Biochemist: An exposed tryptophan sits just before the paired cysteines of our target, a thioredoxin from Paenibacillus. A nanobody binder is modelled against that site.

The target sequence is MKKLSSASEFEREIQGDQTAVVKFYADWCPDCKRLDQHFGQIISEYPTFNFYDVNVEELVDVAEGQDVRGIPSLLVFRNGQKVAHLHSANLKTPQQARDFLNTL

The starting nanobody is EVQLVESGGGLVQAGGSLRLFCAASGFTSDNYDAAWLRQAPGKRREWVALILSDGGTRYADSVKDRFTISRDNAKNTVSLQMNSLKPEDTAIYFCARLDEDNRFLWGQGTQVTVSS

Folding the sequences together gives this model.
Amino acid sequence: MKKLSSASEFEREIQGDQTAVVKFYADWCPDCKRLDQHFGQIISEYPTFNFYDVNVEELVDVAEGQDVRGIPSLLVFRNGQKVAHLHSANLKTPQQARDFLNTL
Amino acid sequence: EVQLVESGGGLVQAGGSLRLFCAASGFTSDNYDAAWLRQAPGKRREWVALILSDGGTRYADSVKDRFTISRDNAKNTVSLQMNSLKPEDTAIYFCARLDEDNRFLWGQGTQVTVSS
């Protein structure tokens, strides 16, 4: 999983035809830390998806532009377009992440 | 819309103290986690202090024992007492909150400048 460190990098990495899954987080967020303990396994279950993360305090404009209002959130892109958005209220457990990814 | 507004920043000499305040408008729940973050020129934004809804606190190693985060639920404020300030503490300081649905807010920041 690759951390995106600039808005330009974010825009480049979402342009591919392969499904890009972007996890939005903050380092101080307790639920983000809990999800991270399980996220390596989740990544291994979806080998055809590209996984990225974005720190919302580092890339504030990216988070705002994508309507990220809570953390953690999963956003899914194909060909530069957001095709799905799992809001933080619905991402409390690792299974909720799997259920969401299974719909893609 | 809920807004967070920081205050209490300014210029202070090394070894001095400042107290920052973060007030929320339109925010009525006490069930939130709050943090102070800072961003020095040319550096990444970093968290420095965290206070959980249950009152638990954590600090970055760089500020531990010098900074104290606290909350006043009656005034809907979170504050940061900064003691023994050093020039490397110079930054824009931001408050942030996560509510019970993990929705986040942050303010526009307040400048703290520590002169040597």

How do they meet?

Structural biologist: All structures and outcomes here are computed, not measured. Numbering runs sequentially along each chain, with no antibody scheme. The tryptophan, target W28, is surrounded by binder A35, W47, L50, A96 and L98. The binder's CDR3 loop also runs along target R69 to I71 and reaches S88, A89 and K92.

Biochemist: The first round is F104L, in CDR3. Is it predicted to strengthen or weaken binding?

Structural biologist: To strengthen it, so it becomes the best design so far. Phenylalanine lies against target V56 and V68 through I71. Leucine trades those contacts for W28 and keeps the backbone hydrogen bond with R69. Binder D101 gains a backbone bond with target A89, while binder N102 loses a bond to target I71. Nonpolar contact with the tryptophan may matter more than broad coverage.

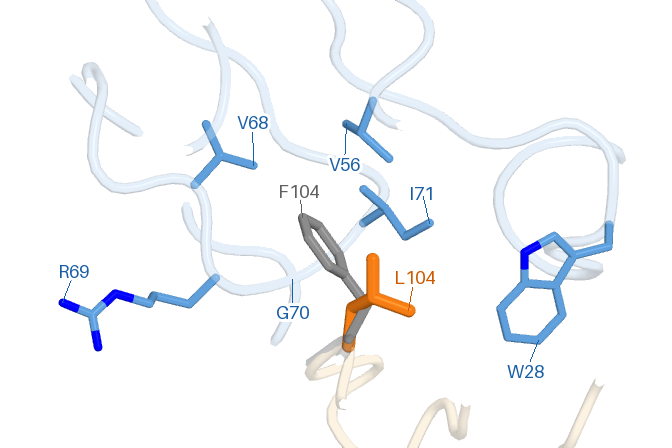
F104L near target W28, V56 and V68 through I71, with the old side chain gray, the new one orange and target residues blue. Here and below, any dashes link polar atoms that lie close in one sampled model; the discussion ignores those that don't recur across predictions.

Biochemist: What about D101N, also in CDR3? Worth it?

Structural biologist: Not for binding; no change is expected, and aspartate stays. Asparagine still touches target A89 and keeps the backbone bond to S88, though the one with A89 goes. The negative charge seems dispensable.

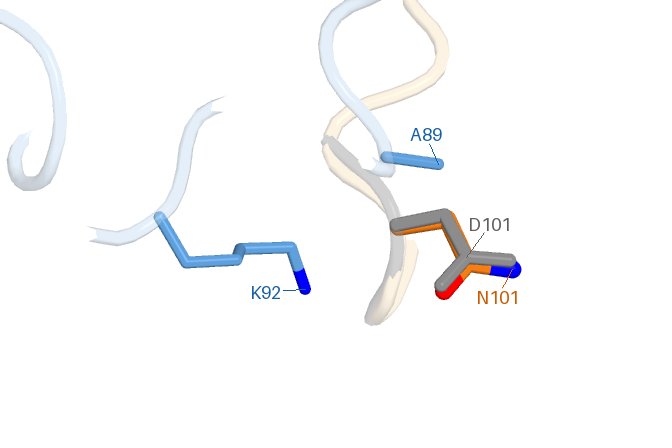
D101N beside target A89 and K92.

Biochemist: Does L98I, in the same loop, make the binder less effective?

Structural biologist: Yes, predicted binding falls, so leucine stays. Both isomers touch target W28, C29 and I71, so the contacts don't explain the loss. Isoleucine branches closer to the backbone, which may fit less comfortably.

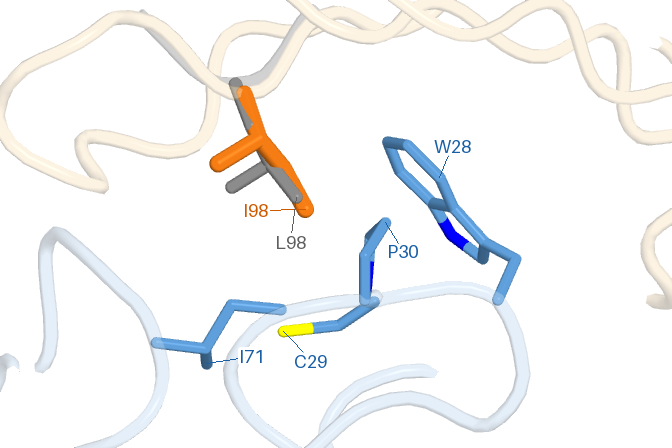
L98I among target W28, C29, P30 and I71.

Biochemist: Should D33H, in CDR1, strengthen or weaken binding?

Structural biologist: The prediction is stronger binding, and it joins F104L in the best design so far. Aspartate only grazes target W28 and P30, whereas histidine rests against P30. A flat ring plausibly suits proline's nonpolar surface better than a carboxylate does.

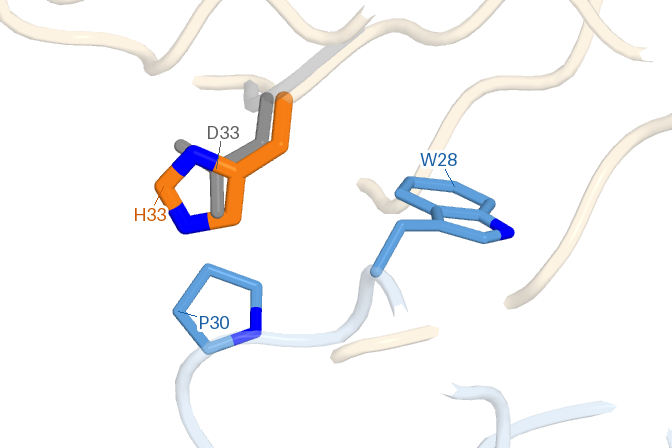
D33H next to target W28 and P30.

Biochemist: Is N102Y, back in CDR3, worth making?

Structural biologist: Probably not; predicted binding drops sharply. Tyrosine reaches target P72, S88 and K92 but loses asparagine's hydrogen bond to D31. Binder E100 and D101 also lose their backbone bonds to target K92 and S88. The ring seems to sacrifice a polar match and disturb its neighbours, so asparagine stays.

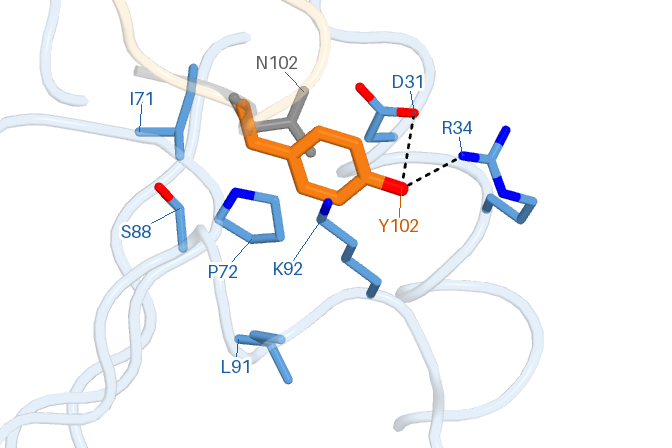
N102Y among target D31, I71, P72, S88 and K92.

Biochemist: Does A96V, at the base of CDR3, weaken the binder?

Structural biologist: Yes, in the model, and it is dropped. Alanine and valine both touch target W28, so the extra bulk finds no new partner. My inference is that it crowds the tryptophan.

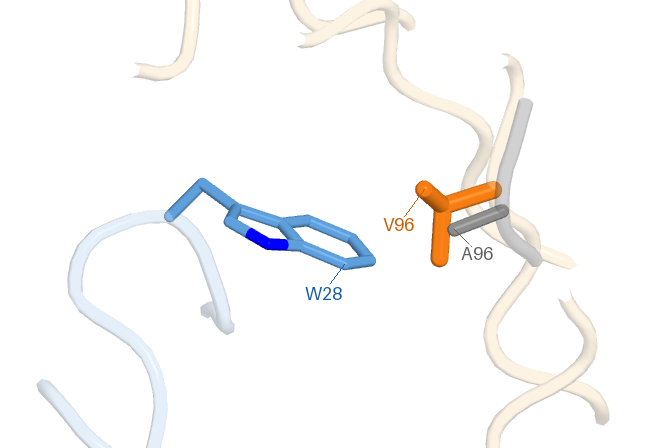
A96V against target W28.

Biochemist: Which way is L98V predicted to move binding?

Structural biologist: Far down, so it is set aside. Valine keeps target W28 and I71 but no longer reaches C29. It branches early like isoleucine and is shorter too, which could explain the larger loss.

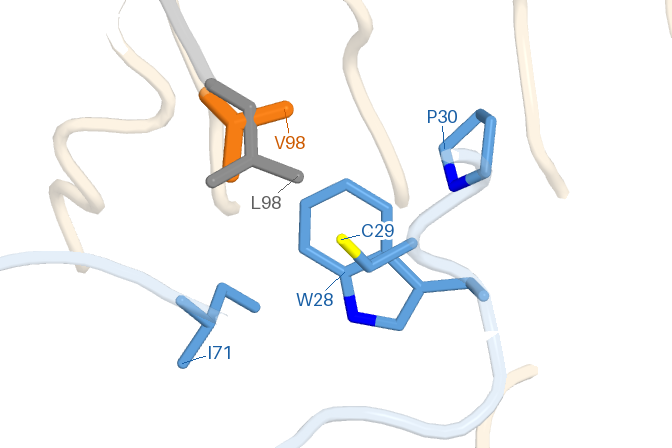
L98V near target W28, C29, P30 and I71.

Biochemist: Is there anything to gain from R103I, in CDR3?

Structural biologist: Predicted binding stays about level, so arginine remains. It merely brushes target R69, G70 and S88, while isoleucine settles against R69. A new contact at this apparently peripheral position brings no clear benefit.

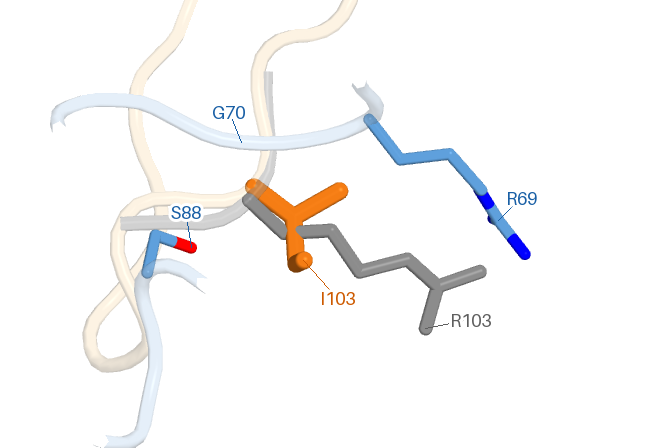
R103I beside target R69, G70 and S88.

Biochemist: Does reverting with L104F, now that binder H33 is present, make it less effective?

Structural biologist: Yes, weaker binding is predicted, and leucine is kept. Phenylalanine returns to target R69, G70 and I71 and gives up W28, with the R69 backbone bond intact. That agrees with the first round.

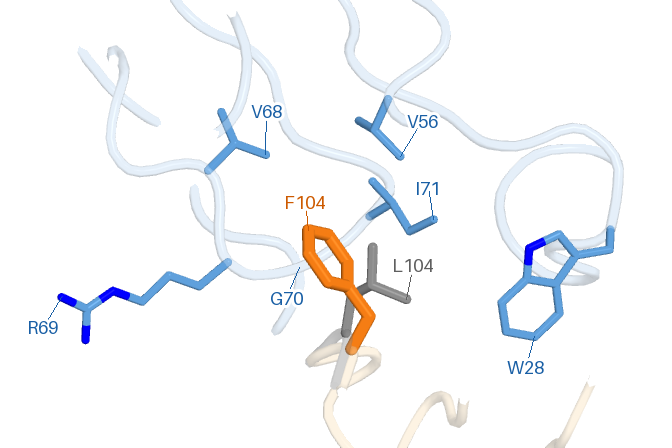
L104F among target W28, R69, G70 and I71.

Biochemist: Is L52W, in CDR2, expected to strengthen or weaken binding?

Structural biologist: To weaken it, so it isn't carried forward. Leucine hardly reaches target P30, while tryptophan lies against it and hydrogen bonds to the backbone of target W28. However, binder W47 loses contact with W28, and binder D101 with target A89. The new contacts may come at the expense of the existing fit.

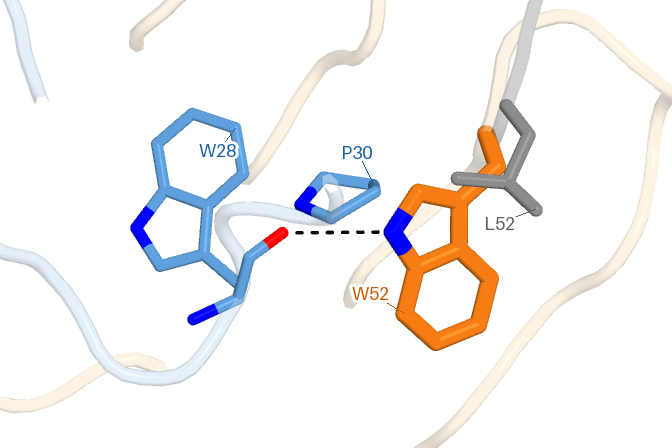
L52W near target W28 and P30.

Biochemist: And L98I again, this time alongside binder H33? Worth it?

Structural biologist: Probably not; binding is again predicted to fall, and leucine stays. Isoleucine still touches target W28, C29 and I71, though binder D101 slips off target A89. A loss in both backgrounds suggests that side-chain shape is responsible.

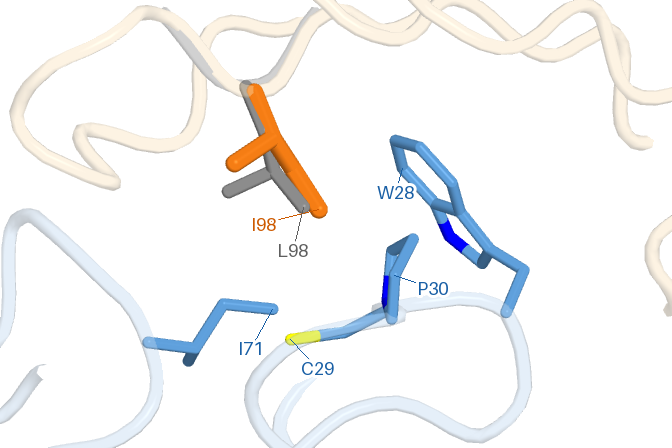
L98I with target W28, C29, P30 and I71.

Biochemist: Does L52I make the binder less effective?

Structural biologist: No, it is predicted to be about equally effective, and the best design so far is unchanged. Both side chains only skim target P30, so their branching probably matters little here.

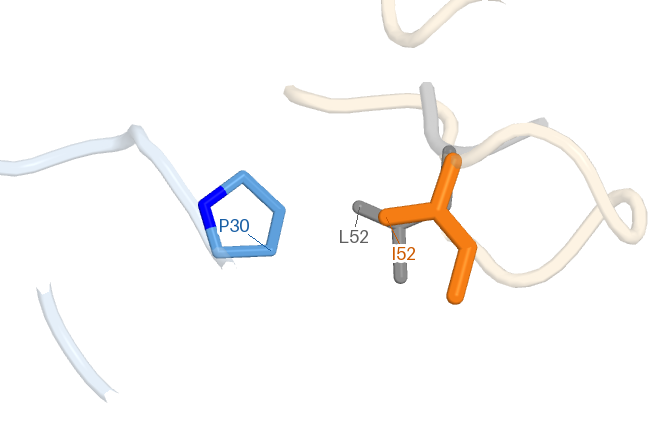
L52I beside target P30.

Biochemist: Is L98W predicted to help or hurt binding?

Structural biologist: To hurt it badly, and it is discarded. The model cannot place this binder reliably, so there are no new contacts to interpret. Tryptophan is presumably too large for leucine's space among target W28, C29 and I71.

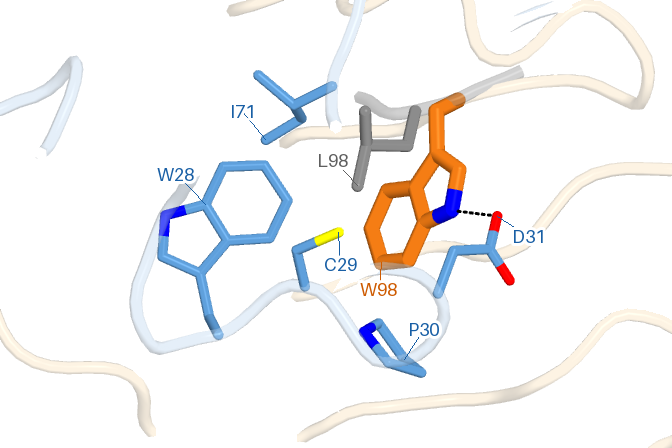
L98W with target W28, C29, P30, D31 and I71.

Biochemist: Would L104A be worthwhile?

Structural biologist: Probably not; a large loss of binding is predicted, so leucine remains. Alanine keeps the backbone bond with target R69 but cannot reach W28. Binder R45 and W106 pick up target E57 and V56, apparently without compensating. So leucine's advantage over phenylalanine is unlikely to be smallness alone.

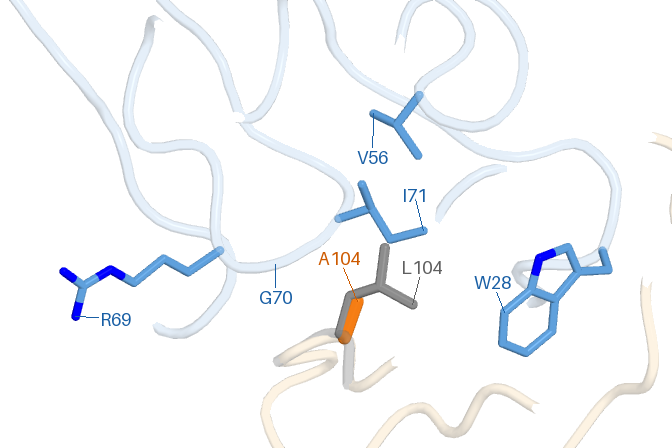
L104A near target W28, V56, R69, G70 and I71.

Biochemist: Does L98F make for a less effective binder?

Structural biologist: Yes, far less by prediction, and it is not kept. As with tryptophan, no trustworthy arrangement emerges. A rigid ring probably cannot reproduce leucine's fit against target W28, C29 and I71.

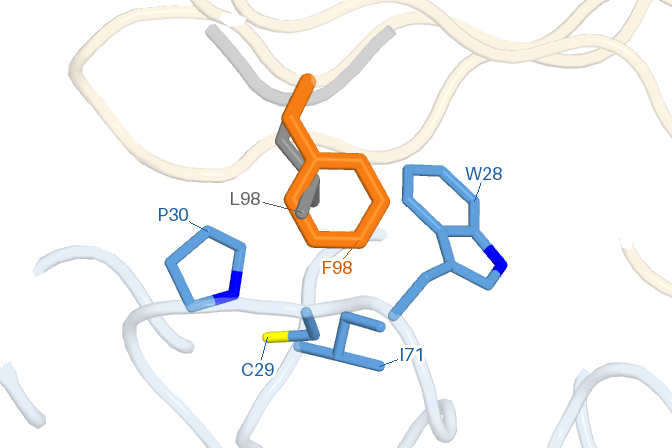
L98F with target W28, C29, P30 and I71.

Biochemist: Does N102F strengthen or weaken predicted binding?

Structural biologist: It weakens it greatly, so asparagine stays. Like tyrosine, phenylalanine adds contacts with target P72, S88 and K92 and keeps its backbone bonds, but loses the hydrogen bond to D31. Tyrosine's hydroxyl therefore seems not to be the problem. Bulk, the missing bond or both could be.

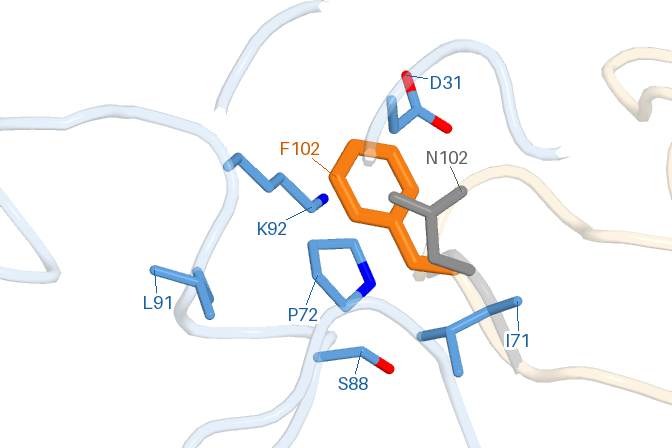
N102F among target D31, I71, P72, S88 and K92.

Biochemist: Which design comes out best overall?

Structural biologist: The one carrying the mutations F104L and D33H. It is predicted to bind far better than the start, with a confidently modelled interface.

Its sequence is EVQLVESGGGLVQAGGSLRLFCAASGFTSDNYHAAWLRQAPGKRREWVALILSDGGTRYADSVKDRFTISRDNAKNTVSLQMNSLKPEDTAIYFCARLDEDNRLLWGQGTQVTVSS

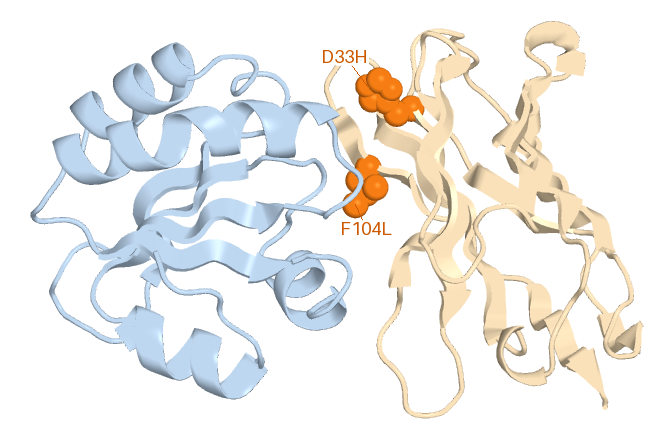
The whole final complex, with the target pale blue, the binder pale orange and side chains that differ from the start as orange spheres.

Biochemist: So what does this target want from a binder?

Structural biologist: The predictions favor a close nonpolar fit around target W28. That means leucine at binder positions 98 and 104 and a small alanine at 96, alongside A35, W47 and L50. They also favor histidine at binder 33 against target P30, and asparagine at 102, hydrogen bonded to target D31.

CDR3 backbone bonds to target R69, I71, S88, A89 and K92 complete that side of the modelled interface. In the framework, binder L37 and W106 touch target E57, and binder R44 forms a salt bridge with target E58, though no round tests those positions.

Binder positions 101 and 103 tolerate the swaps tried, and 52 accepts isoleucine but not tryptophan. The predictions argue against aromatic rings at 98, 102 and 104, early branching at 96 and 98, and shortening 98 or 104. Here, a side chain that fits tends to do better than one that simply touches more of the target.